The starting design was a nanobody (VHH) modelled against an XRE family transcriptional regulator from Streptomyces. Residues are numbered sequentially along each chain, without an antibody numbering scheme.

Target sequence: MTNTPFRDTASALALRMDYIAMQVGCDRARSHSWWRNVVEYGPWKGQQGRTAPPSPDEWAGIAKLFGTTEEQVRAMIAADWFGVQTGSEVSARVMNLAPLLDELTEKEAAAVGVVIRSMR

Starting nanobody: QVKLQESGGGLVQPGGSLRLSCASSVPIFSFSVLGWYRQAPGKQRELVAGIILRVITNYADSVKGRFTISRDDAKNTVFLQMNSLTTEDTAVYYCNARGARRGERYEYWGQGTQVTVSS

Backbone model:
């Protein structure tokens, strides 16, 4: 049981097109290796690094590939990468911390995650 | 220096619609939080809508279902689509952008645009 609409859509496409075709189909917004990692390993994972969420300037190409709207792509990314449903509220604490978290490297974010878990 | 400029405010009848724009002098991708706030006379400024980490949207309960925040990174612009307006939506609307650099948070505000909902 998963709430991964982005990966599910990408996986369904991967049954009928190869990853290079997916790269072309999204106007090269994301590389074929990125698509492979999302499908085979999922968000935030990959063979040689983590698959980061697509940037907003890449949503149009992805929407074209998925046959949907940019707003739907945004909602899918929020679900897969952040576990957030449309209409969910985000606390003021999260909004205030977001800029500090956003500047971190993956290594730094992992270290922060360890600290947070140890405080619980 | 980063500048945010709001536009699209004005006078509108109840039930009407307006679309606000906030143009940024720098790429909006660089901001971790983009938002619209409003302040009515005699009231505290309140969050109306925000985009967090480029993909997470947040809305005040009073505007859910009526207002939509969106972004166009190619135009460096954030939008607020405002539908089914009521007199309670009358306020100055401010664009806000937040980020951090080397552990230090920074924040920018626009000058505001007036929205008046009146018969």
């Amino acid at each position: 049981m998963t709430n991964t609409p982005f990966r599910d859509t990408a996986s369904a496409l991967a049954l009928r097109m190869d990853y290079i075709a997916m790269q072309v189909g999204c106007d090269r917004a994301r590389s074929h290796s990125w698509w492979r990692n999302v499908v085979e390993y999922g968000p935030w994972k990959g063979q040689q690094g983590r698959t980061a969420p697509p940037s907003p300037d890449e949503w149009a190409g992805i929407a074209k590939l998925f046959g949907t709207t940019e707003e739907q792509v945004r909602a899918m990314i929020a679900a897969d990468w952040f576990g957030v449903q449309t209409g969910s509220e985000v606390s003021a604490r999260v909004m205030n911390l977001a800029p500090l978290l956003d500047e971190l490297t993956e290594k730094e974010a992992a270290a922060v995650g360890v600290v947070i878990r140890s405080m619980r | 220096q980063v500048k945010l400029q709001e536009s699209g405010g004005g006078l509108v009848q109840p039930g009407g619609s307006l679309r606000l724009s906030c143009a940024s002098s720098v790429p909006i991708f660089s901001f971790s939080v983009l938002g619209w706030y409003r302040q009515a006379p005699g009231k505290q400024r309140e969050l109306v809508a925000g985009i967090i980490l480029r993909v997470i949207t947040n809305y005040a309960d009073s505007v859910k279902g009526r207002f939509t925040i969106s972004r166009d990174d190619a135009k460096n612009t954030v939008f607020l689509q405002m539908n089914s307006l009521t007199t309670e939506d009358t306020a100055v609307y401010y664009c806000n952008a937040r980020g951090a650099r080397r552990g230090e948070r920074y924040e920018y505000w626009g000058q505001g645009t007036q929205v008046t909902v009146s018969s």

The nanobody sat with all three CDR loops around the target's helical stretch from Met95 to Glu103. Ser32 in CDR1 and Arg54 in CDR2 engaged the target's Asp102, while CDR3 reached its Asn96, Pro99, Leu100 and Glu103. CDR2 also lay against a hydrophobic patch around the target's Phe82, and Phe29 of CDR1 rested near the target's Pro56.

All structures and outcomes described here are predictions from a model, and none was checked by experiment. Each trial made one substitution in the baseline, meaning the best design up to that point, and was compared with it. A substitution was carried forward only if it ranked higher.

## Trial 1: I56Y

I56Y, in CDR2, ranked far lower than the baseline. Ile56 had nestled against the target's Phe82 and Val84, whereas the tyrosine variant could not be placed reliably on the target. A larger ring with a polar tip may have fitted poorly in this hydrophobic spot.

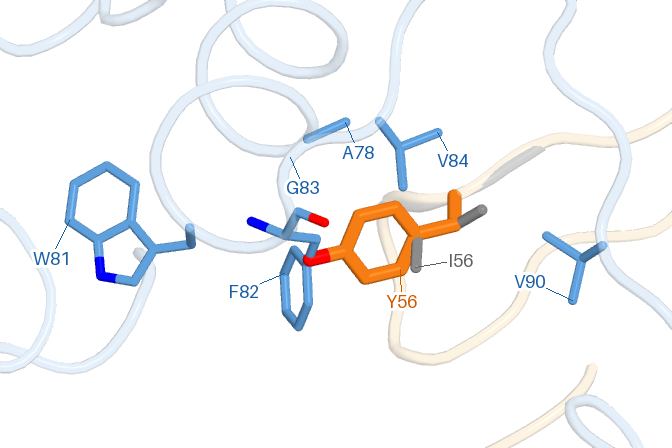
I56Y overlaid on the baseline pose near the target's Phe82 and Val84, with the old side chain in gray, the new one in orange and target residues in blue. Only one of the repeated predictions is pictured each time, with dashes for its possible hydrogen bonds; the text goes by what most predictions agree on, which may be fewer bonds.

## Trial 2: R101P

With R101P in CDR3, computed binding went down sharply. Arg101 had only grazed the target's Glu103, so its contacts hardly explained why the variant's position became uncertain. Proline restricts the backbone and may have distorted the adjoining part of the loop, which hydrogen-bonded to that glutamate.

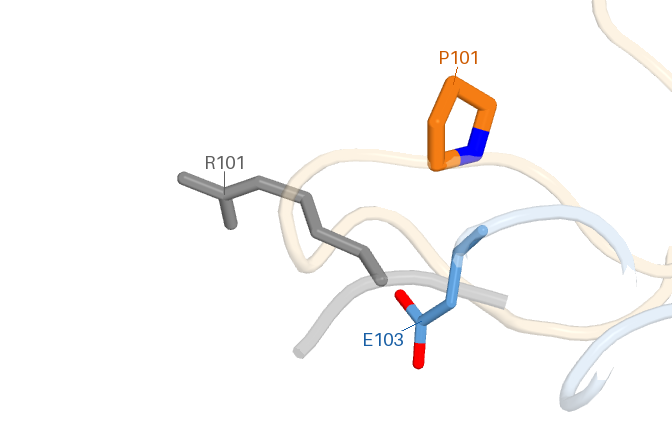
R101P overlaid on the baseline pose beside the target's Glu103.

## Trial 3: F29Y

F29Y, in CDR1, left predicted binding essentially unchanged. Phe29 had touched the target's Ser55 and Pro56, and Tyr29 retained the contact with Pro56. In this arrangement the added hydroxyl seemed to be tolerated without offering anything, and the baseline kept its phenylalanine.

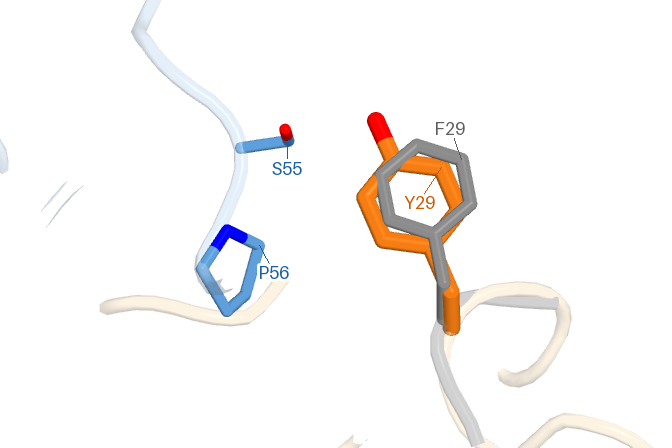
F29Y beside the target's Ser55 and Pro56.

## Trial 4: A100W

The CDR3 variant A100W was predicted to bind much more weakly. Ala100 had tucked its methyl group against the target's Pro99 and Leu100, and with tryptophan no dependable arrangement emerged. Both side chains suit a nonpolar surface, so the likely problem was a lack of room for the indole.

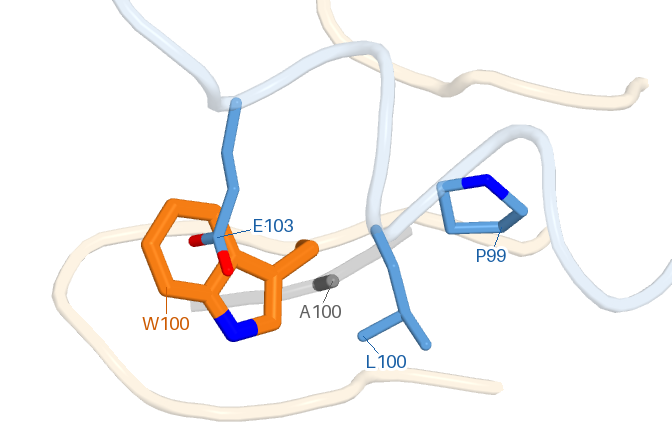
A100W overlaid on the baseline pose near the target's Pro99, Leu100 and Glu103.

## Trial 5: R102N

Predicted binding was greatly reduced by R102N in CDR3. Arg102 had hydrogen-bonded through its backbone to the target's Glu103, and the variant had no well-defined position. Asparagine could in principle make the same bond, so the contacts did not explain the loss. Positive charge near the glutamate may have mattered.

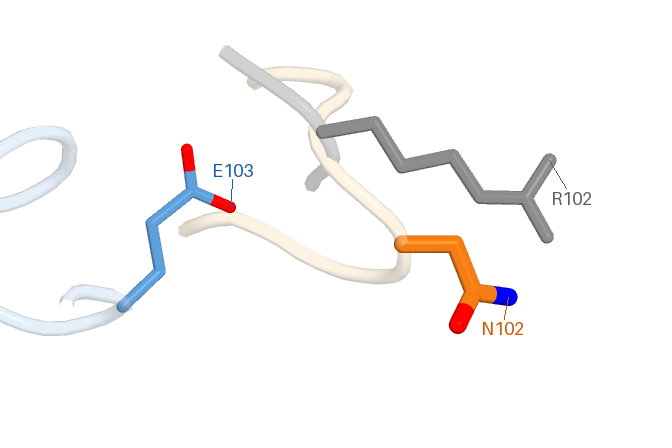
R102N overlaid on the baseline pose beside the target's Glu103.

## Trial 6: S32N

S32N, in CDR1, ranked well below the baseline. Ser32 had fitted against the target's Pro99 and Asp102 and formed a hydrogen bond with the aspartate. Asparagine can also donate hydrogen bonds, yet the modelled complex became unreliable, suggesting that its amide was too bulky or reached too far.

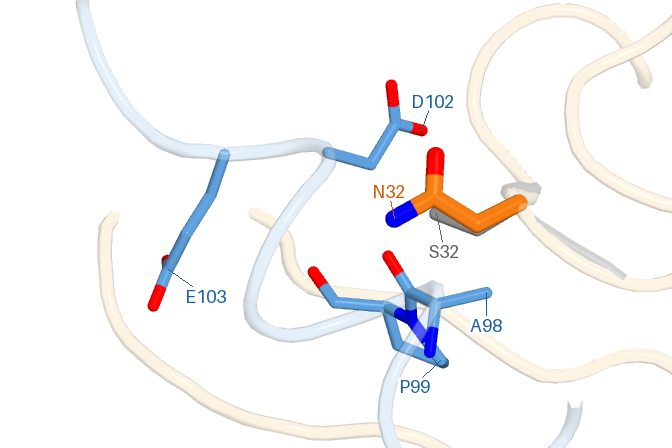
S32N overlaid on the baseline pose near the target's Pro99 and Asp102.

## Trial 7: G103R

Computed binding went down with G103R in CDR3. The backbone of Gly103 had hydrogen-bonded to the target's Glu103. Although arginine offered a complementary charge, the variant could not be positioned with confidence. Glycine permits backbone shapes that other residues resist, and the loop may have relied on that freedom.

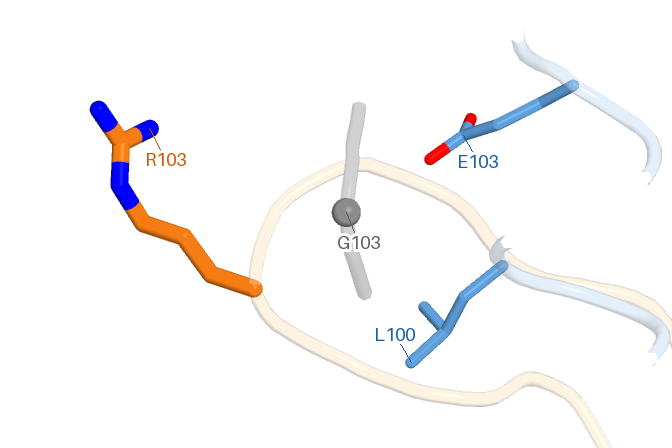
G103R overlaid on the baseline pose near the target's Leu100 and Glu103.

## Trial 8: V55E

V55E, in CDR2, was predicted to bind far more weakly. Val55 had been surrounded by the target's Trp59, Ile77, Ala78 and Phe82, with a backbone hydrogen bond to Arg74. The glutamate variant found no convincing fit, probably because burying a carboxylate among nonpolar groups costs it the water that stabilizes its charge.

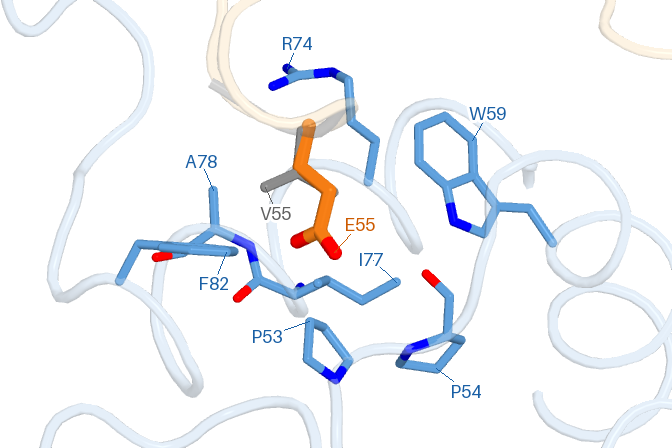
V55E overlaid on the baseline pose among the target's Trp59, Arg74, Ile77, Ala78 and Phe82.

## Trial 9: S32D

S32D, in CDR1, brought a large drop in predicted binding. It replaced the hydroxyl that bonded to the target's Asp102 with a negative charge, and the nanobody's placement became uncertain. Repulsion was plausible, but neutral asparagine had also fared badly, which pointed to size as a shared problem.

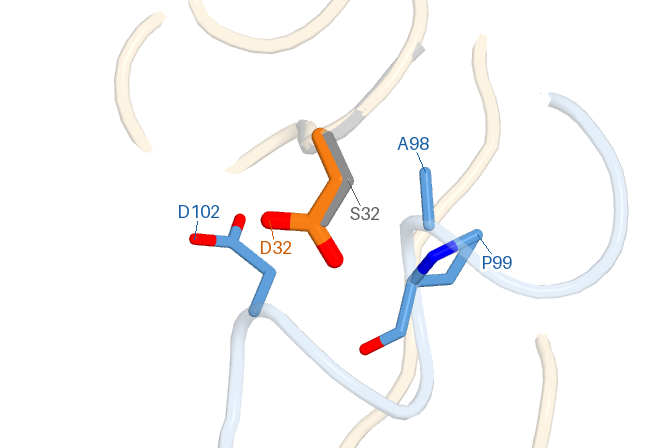
S32D overlaid on the baseline pose near the target's Ala98, Pro99 and Asp102.

## Trial 10: I52A

The CDR2 substitution I52A ranked much lower. Ile52 had leaned on the target's Met95, and the alanine variant had no trustworthy position on the target. Trimming the side chain to a methyl group probably left a gap where two hydrophobic surfaces had met.

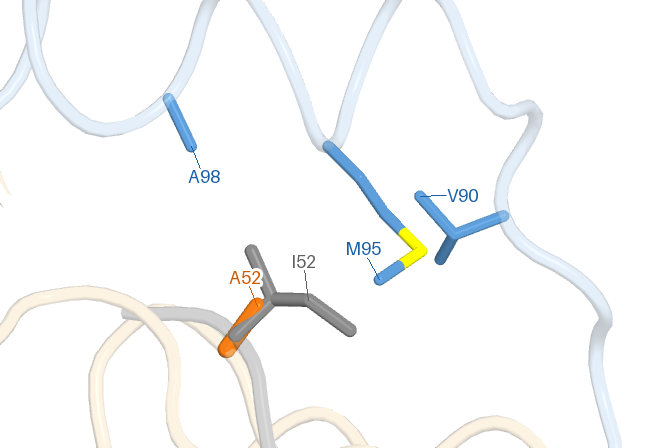
I52A overlaid on the baseline pose near the target's Val90, Met95 and Ala98.

## Trial 11: N58K

With N58K in CDR2, predicted binding was strongly reduced. Asn58 had touched the target's Val90 and hydrogen-bonded to its backbone, while the lysine variant did not settle into a clear arrangement. A short amide can meet a nearby backbone precisely, and the long, flexible lysine presumably could not reproduce that geometry.

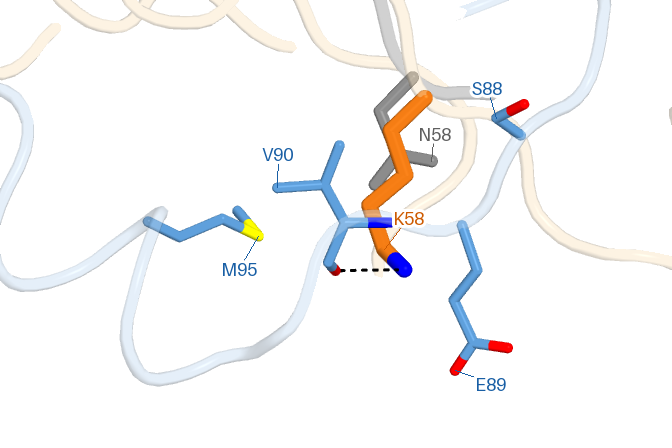
N58K near the target's Ser88, Glu89, Val90 and Met95.

## Trial 12: T57R

T57R, in CDR2, ranked far higher and became the baseline. Thr57 had simply rested against the target's Arg74. Arg57 instead formed a salt bridge with the target's Asp8, lay along Pro5 and made a backbone-to-backbone hydrogen bond with Ser88. Its length and charge seemed well suited to reaching an acidic residue on the target's N-terminal helix.

The whole pose shifted as well. The nanobody's Phe29 and Arg54 left the target's Pro56, and its Val55 left the target's Trp59. Phe29 now lay against the target's Ala12, Leu13 and Arg16. The gain therefore probably reflected the rearranged interface as well as the salt bridge.

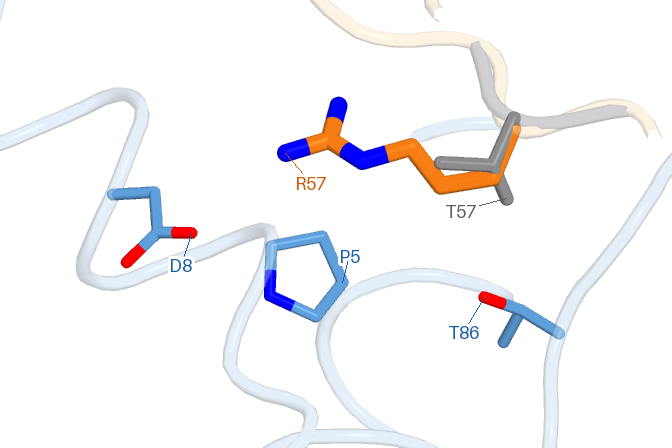
T57R near the target's Pro5, Asp8 and Thr86, with the previous binder overlaid on the new pose.

## Trial 13: R98A

R98A, in CDR3, sent computed binding steeply down from the new baseline. Arg98 had hydrogen-bonded to the target's Asn96, and the alanine variant could not be located reliably. Alanine has neither the reach nor the donor groups for that bond, although arginine may also have supported the shape of the loop.

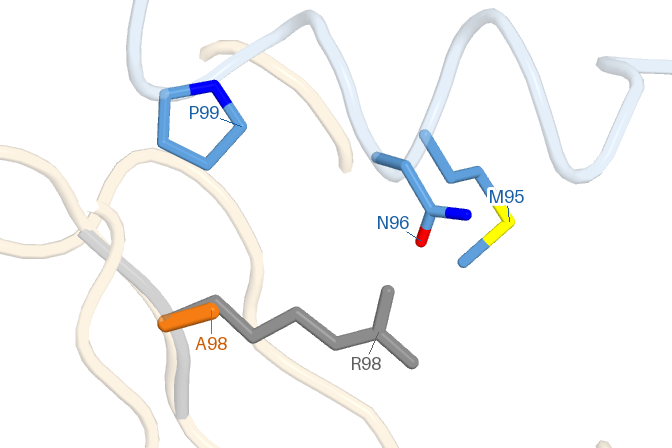
R98A overlaid on the baseline pose near the target's Met95, Asn96 and Pro99.

## Trial 14: S32E

The CDR1 variant S32E ranked far below the baseline. Ser32 had kept its place against the target's Pro99 and Asp102 after the shift, and glutamate left the complex poorly defined. Together with asparagine and aspartate, this suggested a tight site that favored a small hydrogen-bond donor, with negative charge a likely further liability.

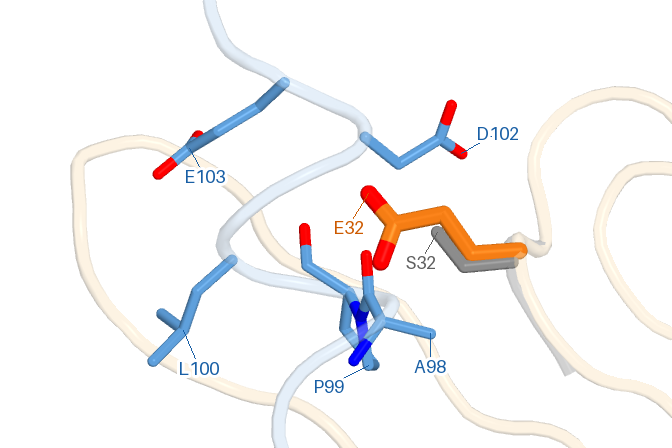
S32E overlaid on the baseline pose near the target's Pro99, Asp102 and Glu103.

## Trial 15: R102Y

R102Y, in CDR3, was predicted to bind much more weakly. As with asparagine, the model could not settle on a placement, even though Arg102 had bonded to the target's Glu103 only through its backbone. Both a small and a large neutral replacement had now ranked far lower, consistent with a role for arginine's charge or its influence on the loop.

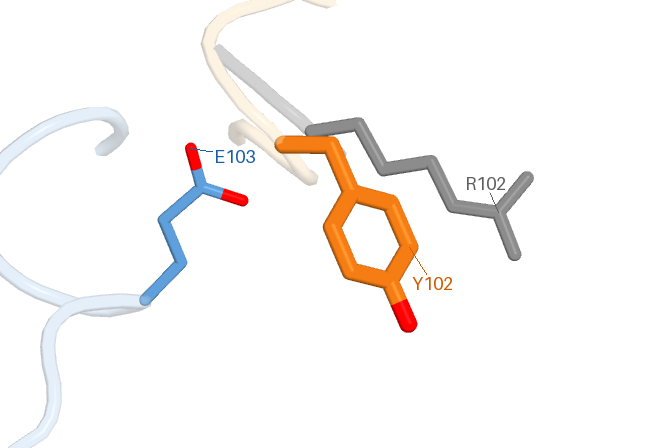
R102Y overlaid on the baseline pose beside the target's Glu103.

## Trial 16: F29I

Predicted binding was reduced substantially by F29I in CDR1. Phe29 had covered the target's Ala12, Leu13 and Arg16, but Ile29 made no consistent contact. The nanobody's Val55 also lost its contact and backbone hydrogen bond with the target's Gln72, and its Ala74 parted from the target's Leu15. Hydrophobicity alone was apparently insufficient, and the reach of the flat ring may have steadied this side of the interface.

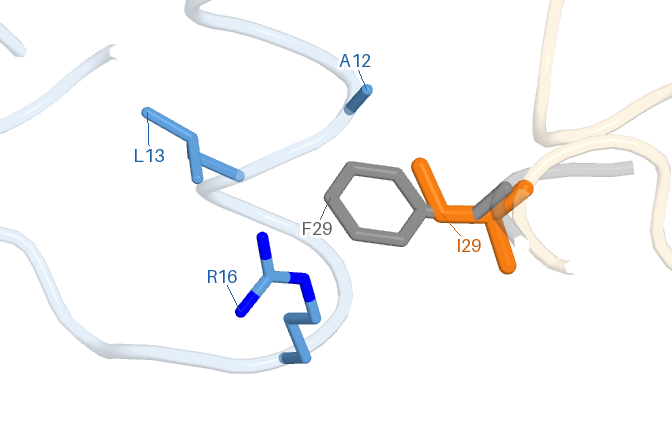
F29I beside the target's Ala12, Leu13 and Arg16.

## Trial 17: R105H

R105H, in CDR3, was predicted to bind more tightly and was carried forward into the baseline. Arg105 had hydrogen-bonded to the backbone of the target's Asn96 and touched Leu100. His105 preserved both interactions and also met the target's Pro99, suggesting that a compact ring fitted this helix face better.

Further away, the framework's Thr68 gained a hydrogen bond to the target's Gln85, and the framework's Gln81 came against the target's Thr2. These contacts may also have contributed.

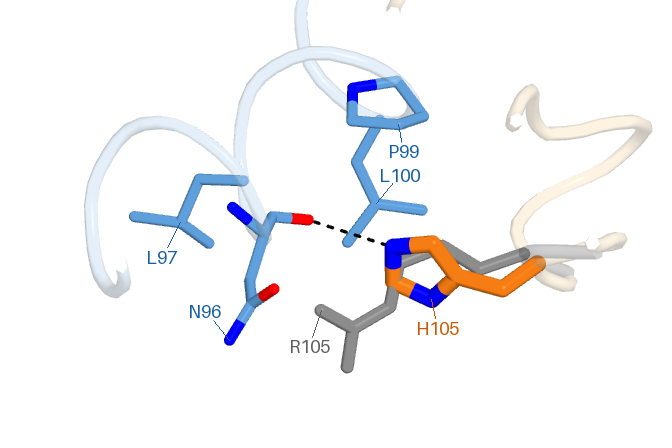
R105H near the target's Asn96, Pro99 and Leu100.

## Trial 18: F29Y

F29Y, in CDR1, ranked far lower on this baseline. Phe29 had been lying against the target's Ala12, Leu13 and Arg16, and the tyrosine variant had no dependable placement. The same substitution had been neutral in trial 3, when the ring faced the target's Pro56. The new surroundings presumably had less room, or no suitable partner, for the hydroxyl.

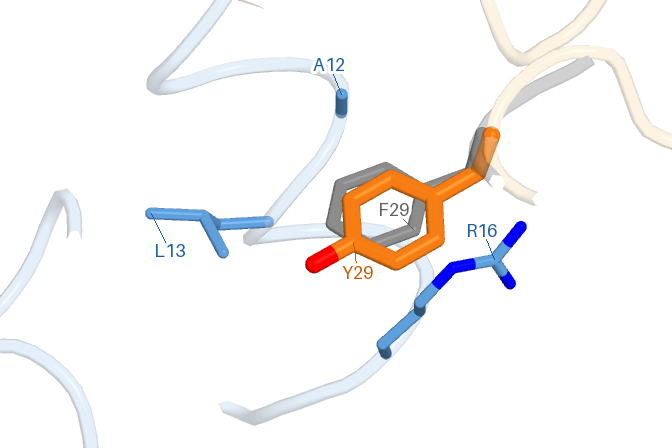
F29Y overlaid on the baseline pose beside the target's Ala12, Leu13 and Arg16.

## Trial 19: F29E

With F29E in CDR1, computed binding fell a long way. The ring that had covered the target's Ala12, Leu13 and Arg16 was gone, and the variant's position was unresolved. Glutamate might have paired with Arg16, but any such attraction apparently could not replace the nonpolar contact.

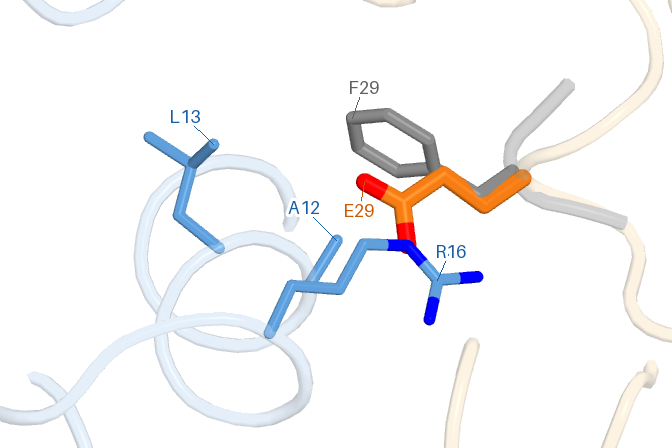
F29E overlaid on the baseline pose beside the target's Ala12, Leu13 and Arg16.

## The best design and what the predictions favor

The best design combined T57R and R105H. It ranked far higher than the start, and its interface was predicted with confidence.

Final nanobody: QVKLQESGGGLVQPGGSLRLSCASSVPIFSFSVLGWYRQAPGKQRELVAGIILRVIRNYADSVKGRFTISRDDAKNTVFLQMNSLTTEDTAVYYCNARGARRGEHYEYWGQGTQVTVSS

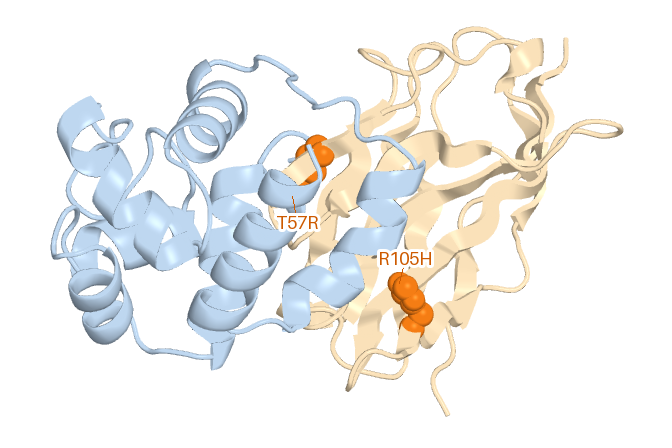
The whole final complex, with the target in pale blue, the binder in pale orange and the side chains that differ from the start as orange spheres.

Along the target's Met95 to Glu103 helix, the predictions favored a close fit with well-placed hydrogen bonds. On the binder, that meant a small donor, Ser32, for the target's Asp102, and a long donor, Arg98, for its Asn96. Small Ala100 and the compact ring of His105 suited the target's Pro99 and Leu100, while hydrophobic Ile52 covered its Met95. The binder's Arg101, Arg102 and Gly103 were best left intact near the target's Glu103.

At the target's N-terminal helix, the predictions favored a long, positive side chain at binder position 57 to pair with the target's Asp8. They also favored phenylalanine at position 29 against the target's Ala12, Leu13 and Arg16, where isoleucine, tyrosine and glutamate all ranked far lower. In CDR2, Val55, Ile56 and the backbone-binding Asn58 were preferred to their replacements, though they were varied only before the pose shifted.

The changes to avoid, according to these predictions, were larger side chains at binder positions 32, 56, 100 and 103, and acidic ones at 29, 32 and 55. Trimming Ile52 or Arg98, placing proline at 101 and exchanging Arg102 for a neutral residue were also disfavored. Position 29 showed that such preferences can depend on the pose, so a substitution tolerated in one arrangement needs checking again once the binder moves.